The binder covered a mostly helical surface of prephenate dehydrogenase from Pseudomonadota, where two helical stretches present hydrophobic side chains among acidic ones.

Target sequence: MHDSVIDRLNDTLKELYHQAIDADKKLAALRAKGQAKFSAVLREDSDFITHADHFMPYVAELAEELELLSSSSEAEYQALLTRMVHKIQLLATTLGQFMRLD

The binder was a nanobody, numbered here sequentially along its chain.

Starting sequence: EVQLVESGGGLVQPGGSLRLSCTTSTSLSLIFRSGWYRQAPGKQRELVASIRLSGITDYADSMKGRFTISRDNARNTVFLEMNNLTTEDTAVYYCNARLFDDSGRLYNYWGQGTQVTVSS

The predicted pose of the binder on its target:
Amino acid sequence: MHDSVIDRLNDTLKELYHQAIDADKKLAALRAKGQAKFSAVLREDSDFITHADHFMPYVAELAEELELLSSSSEAEYQALLTRMVHKIQLLATTLGQFMRLD
Amino acid sequence: EVQLVESGGGLVQPGGSLRLSCTTSTSLSLIFRSGWYRQAPGKQRELVASIRLSGITDYADSMKGRFTISRDNARNTVFLEMNNLTTEDTAVYYCNARLFDDSGRLYNYWGQGTQVTVSS
């Protein structure tokens, strides 16, 4: 019933996963030079439960939610999907902005 | 393909302790959730403990206070410390890791299992 949406979300998470690998390498390099001091890469008021100083934990949260979405009731599905899409958009935007920094 | 290798199982007396190890062929920083499941004869596989990339842990109710999951990222190893064991803890213990497979799909990988036997 929802297989095509789940497949599209999986593809999106795969892209975020690869971006997070690259972003976290860049973060580690900046921190080794003393050039990154923030304790969290997303604002505290995001819909994420995770508050981490690198990107991969946020991708991991979304991956857990994809598993929940795949097994959710019809009543739960739309609310969880809407929240996931918002969180994906925020993470993708933040990753893109970060990777453009010199 | 990701490989998981369990070790540390064996025979132990009731009240005893064991430490299980699971070594992964990939960096733990790429594994979204890792953990331990167990299966006793005639029963379904059940969660024992898991640890998320964030560090958040989850335990089945009957294991709380007796079992501790942890990890060593430098050695690509996930641990389960088991204390105050009873005969009801006898089972094959399986390591589990959830991450993307080679085709790009989110997948659960399993080890071959290690036997834990609690007997007087």

At the outset, the binder's CDR1 lay against target Y17, I21 and the stretch from M56 to E67. CDR2 touched target M56, P57 and A60, while CDR3 ran from target D7 to Y17 and across to A63 and E67. Every structure and binding outcome here came from computation, not experiment. Each variant was compared with the parent sequence, meaning the best design up to that point.

## Variant 1: R98S

Checked in silico, R98S looked like a major downgrade. In CDR3, R98 had packed against target E67 and formed a salt bridge with it, whereas the serine variant could not be placed reliably. Serine probably left a gap, though this swap could not separate lost bulk from lost charge.

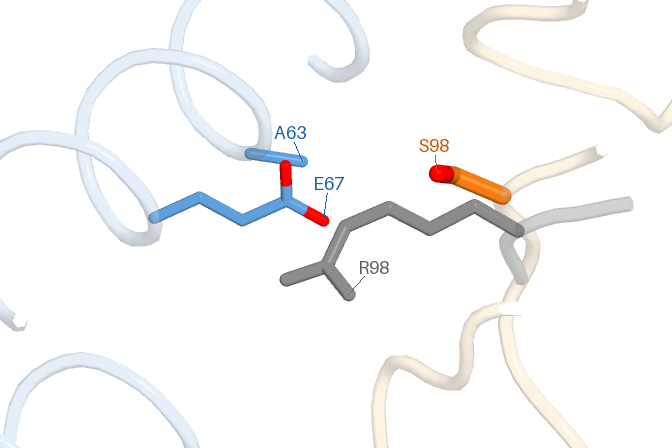
R98S near target A63 and E67, with the old side chain gray, the new one orange and target residues blue. Throughout, dashed lines are the polar contacts of just the one model drawn; a bond that most other predictions lack is treated as absent in the text.

## Variant 2: L30F

L30F was a probable impairment. L30, in CDR1, had rested on target Y17 and I21, and phenylalanine left the binding mode uncertain. The ring kept the hydrophobic character but may have been too broad for the site.

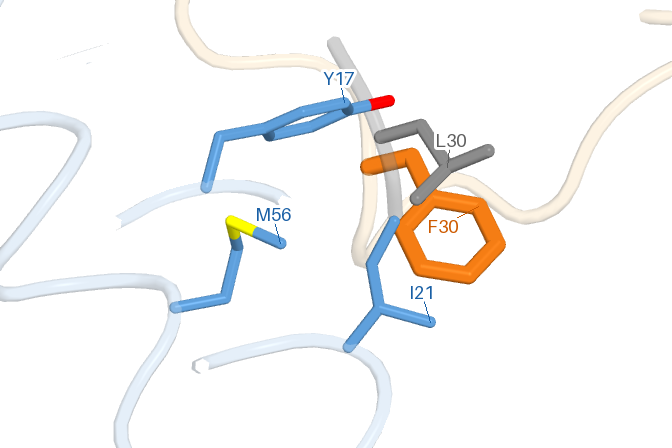
L30F beside target Y17, I21 and M56.

## Variant 3: R105A

If tested, R105A should come out behind the parent sequence. The CDR3 arginine had formed a salt bridge with target D7, and alanine gave no dependable model of the complex. This edge of the interface seemed to benefit from a long polar side chain.

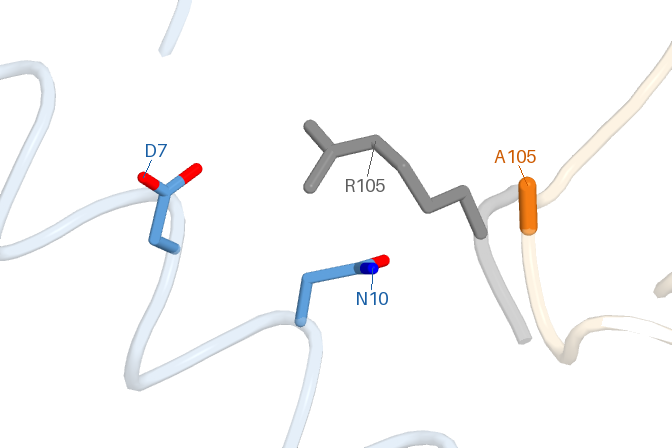
R105A with target D7 and N10.

## Variant 4: L30D

The sequence containing L30D was predicted to bind more loosely. No convincing arrangement replaced leucine's packing on target Y17 and I21. A carboxylate is costly to strip of water, and these neighbors probably offered little in return.

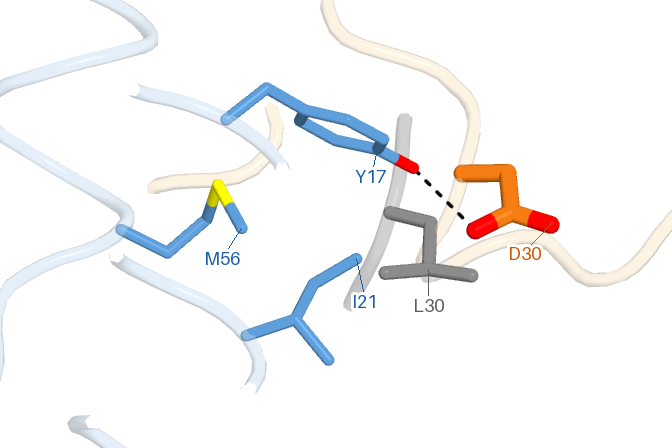
L30D next to target Y17, I21 and M56.

## Variant 5: L53W

In the calculations, L53W looked like a severe downgrade. L53, in CDR2, had nestled against target M56, P57 and A60, but the tryptophan variant found no trustworthy fit. The indole was probably too large for that patch.

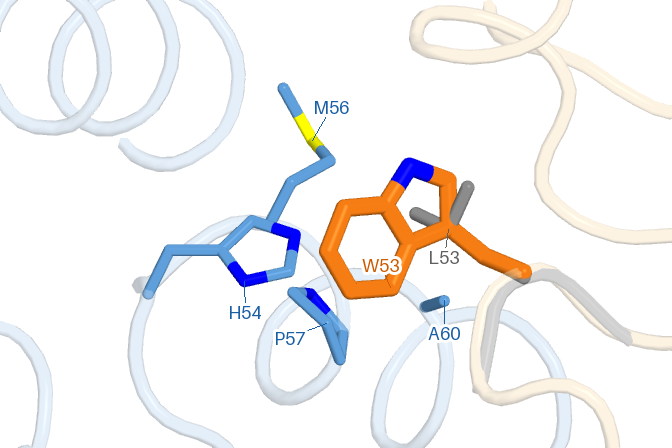
L53W laid onto the earlier design's pose, with target H54, M56, P57 and A60.

## Variant 6: R52K

R52K was a probable wash. In CDR2, R52 had only grazed target E64, and lysine packed against it without forming a salt bridge. Trading one long cation for another apparently changed little, so arginine stayed.

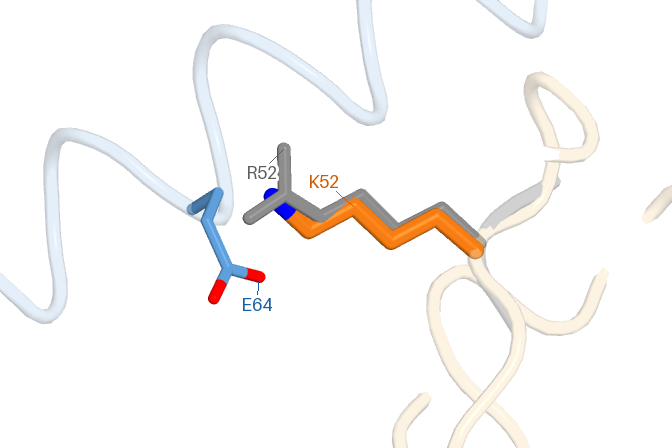
R52K alongside target E64.

## Variant 7: S29W and R105Q

S29W with R105Q would be expected to finish level with the parent sequence. CDR1 position 29 only brushed target M56, whether serine or tryptophan. Q105 gave up the salt bridge to target D7 for a light touch on N10, and binder R98 stopped packing on target E67. The D7 bridge was therefore dispensable in this pairing, although tryptophan may have offset a loss. Neither swap was kept.

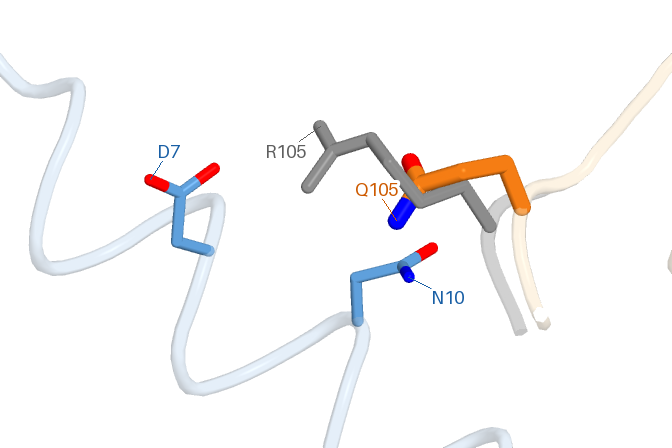
R105Q near target D7 and N10.

## Variant 8: F100V

With F100V, the binder was predicted to hold the target far more loosely. F100, in CDR3, had packed against target L13, K14 and Y17, and valine yielded no reliable complex. Although hydrophobic, it was probably too short to span those helical turns.

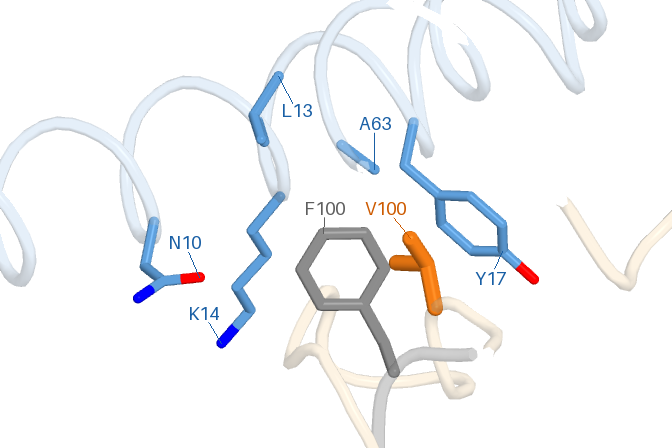
F100V among target N10, L13, K14, Y17 and A63.

## Variant 9: L30I

Modelled on the target, L30I looked like a wash. Leucine's packing on target Y17 and I21 dwindled to a glancing contact with Y17, and binder R98 no longer packed on target E67. These losses did not explain the even result, though keeping an aliphatic group of the same size may have sufficed. Leucine was retained.

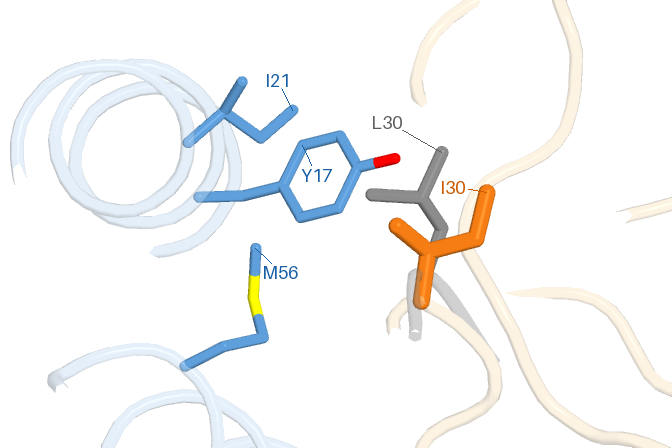
L30I with target Y17, I21 and M56.

## Variant 10: F100D

F100D was a probable impairment, and a large one. With the ring gone from target L13, K14 and Y17, the binder's position became uncertain. Aspartate might have paired with K14, but this site appeared to need broad nonpolar contact.

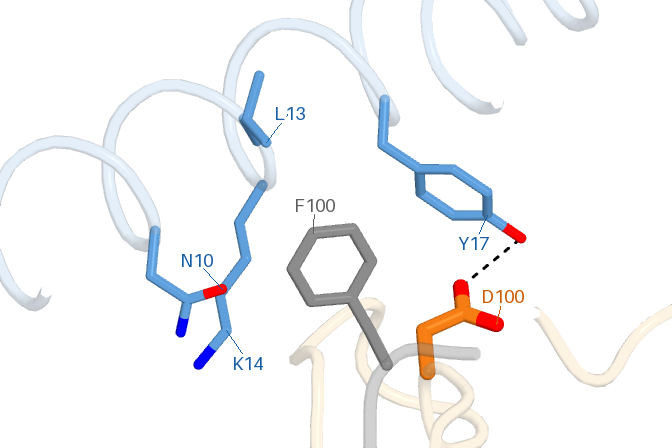
F100D facing target N10, L13, K14 and Y17.

## Variant 11: L99Q

If tested, L99Q should come out well ahead of the parent sequence. L99, in CDR3, had made no consistent contact, whereas glutamine both packed on target Y17 and hydrogen-bonded to it. Binder L106 also gained packing on target L66, while binder F32 lost target M56. The amide probably helped by engaging a polar part of Y17 that leucine could not satisfy. This variant became the parent sequence.

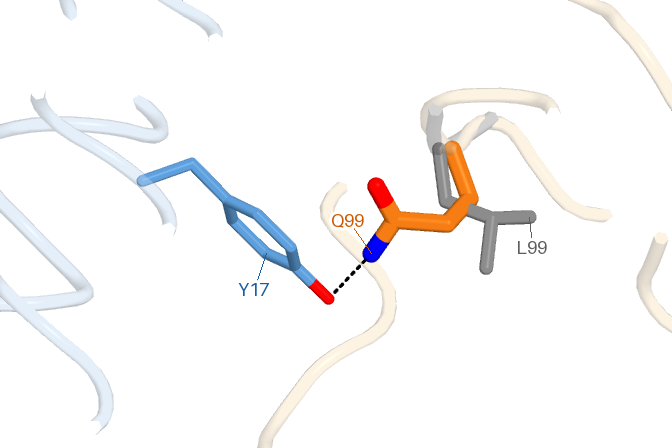
L99Q beside target Y17.

## Variant 12: F32Y

The sequence containing F32Y was predicted to bind much more loosely. F32, in CDR1, had sat among target Y17, V59, A60 and A63, and tyrosine produced no credible placement. The added hydroxyl probably lacked either room or a partner in this hydrophobic hollow.

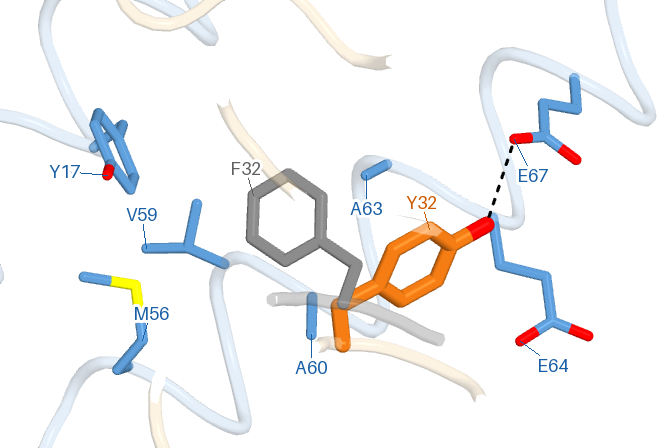
F32Y amid target Y17, M56, V59, A60, A63, E64 and E67.

## Variant 13: L30I with Q99 in place

Checked computationally on the new parent sequence, L30I looked neutral. Leucine had been packing on target I21, and isoleucine moved to Y17 and M56. One hydrophobic contact patch seemed as good as the other, and the swap was left behind.

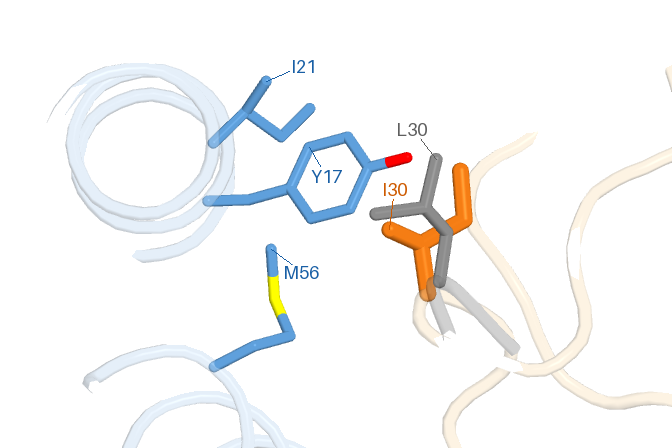
L30I among target Y17, I21 and M56.

## Variant 14: R52L

R52L was a probable improvement. Leucine packed against target E64, which arginine had hardly reached. Lysine had also packed there without benefit, so the contact alone did not explain the gain. Perhaps a compact, uncharged side chain was cheaper to bury. L52 was carried forward.

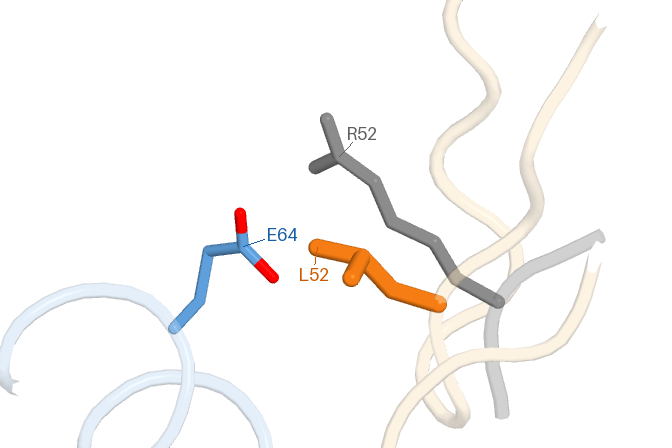
R52L next to target E64.

## Variant 15: S54G

In a test, S54G would be expected to beat the parent sequence. The CDR2 serine had skimmed target T50 and P57, and glycine kept only the faint P57 contact. Nearby, binder I56 began packing on target I49. Glycine's small size and backbone freedom may have let the loop settle closer, and it joined the parent sequence.

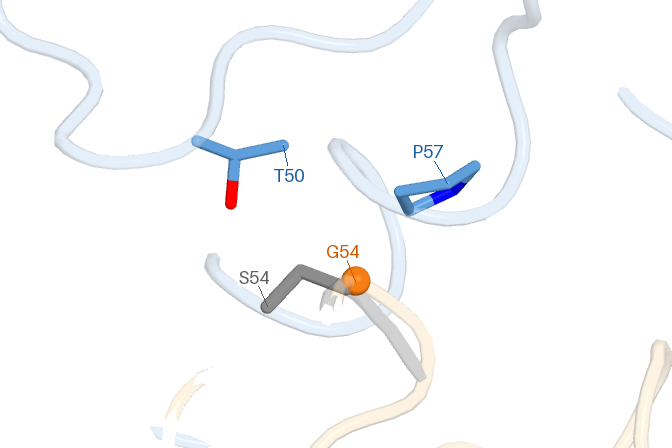
S54G with target T50 and P57.

## Variant 16: F100Y

With F100Y, predicted binding was far looser. Phenylalanine's packing on target L13, K14 and Y17 gave way to an unreliable model, even though the ring was preserved. Taken with valine and aspartate, this suggested a snug nonpolar site that could not accommodate a hydroxyl.

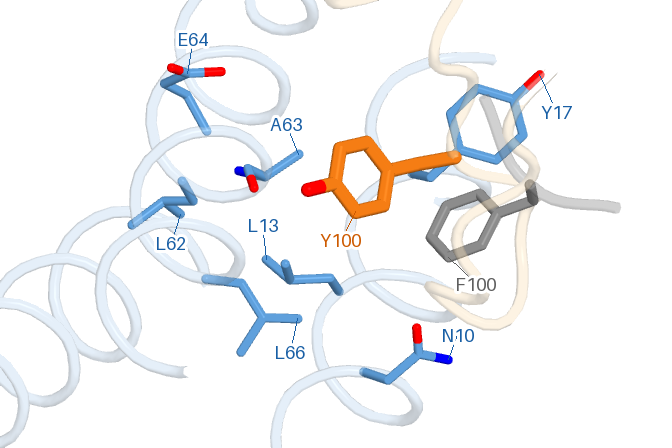
F100Y laid onto the earlier design's pose, with target N10, L13, Y17, L62, A63, E64 and L66.

## Variant 17: D58K and R98L

Checked in silico, D58K with R98L looked like an upgrade. In CDR2, D58 had made no lasting contact, whereas lysine formed a salt bridge with target E64. L98 gave up arginine's packing and salt bridge with target E67 and packed on A63 instead. Binder N108 gained a hydrogen bond to target E67, and binder L30 gained packing on target I21.

Neither swap could be credited alone, and both were kept. Lysine plausibly suited the acidic helix, while leucine may have filled space that serine had left empty.

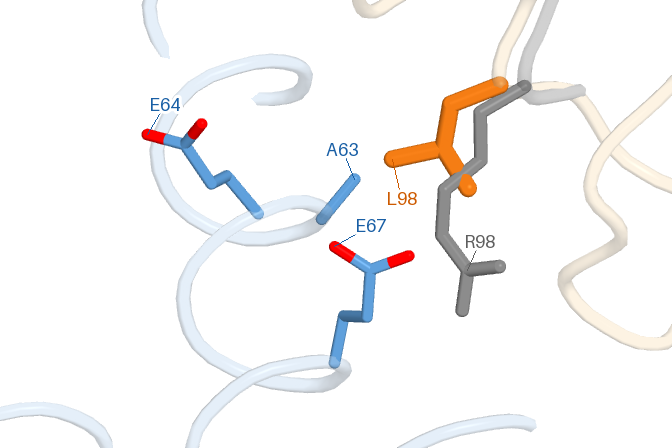
R98L near target A63, E64 and E67.

## The resulting design

The best design was variant 17, carrying R52L, S54G, D58K, R98L and L99Q. It was predicted to bind far better than the starting sequence, with a confidently modelled interface.

Final sequence: EVQLVESGGGLVQPGGSLRLSCTTSTSLSLIFRSGWYRQAPGKQRELVASILLGGITKYADSMKGRFTISRDNARNTVFLEMNNLTTEDTAVYYCNALQFDDSGRLYNYWGQGTQVTVSS

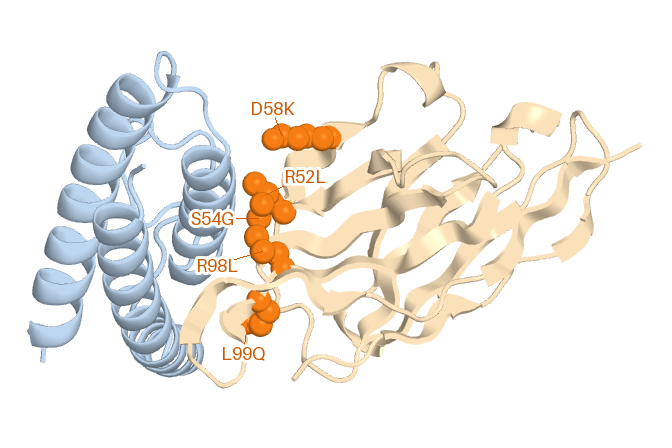
The whole final complex, with the target pale blue, the binder pale orange and side chains that differ from the start as orange spheres.

## What this target wants

The predictions favored a closely fitted hydrophobic core, with binder F32 against target Y17, V59, A60 and A63, and binder F100 against target L13, K14 and Y17. Around it they favored medium aliphatic side chains in the binder: leucine or isoleucine at 30, and leucine at 52 and 53. Glutamine at 99 engaged target Y17, and glycine at 54 accompanied new packing on target I49.

The acidic residues were met by binder R33 (target E64 and E67), K58 (target E64) and R105 (target D7), though R33 was never varied and K58 arrived only together with L98. Binder position 98 seemed to need bulk, but not necessarily charge, and 105 a long polar side chain.

On the binder, the predictions argued against tyrosine at 32 or 100, larger aromatics at 30 or 53, aspartate at 30 or 100, and shortening 98, 100 or 105 to a small side chain.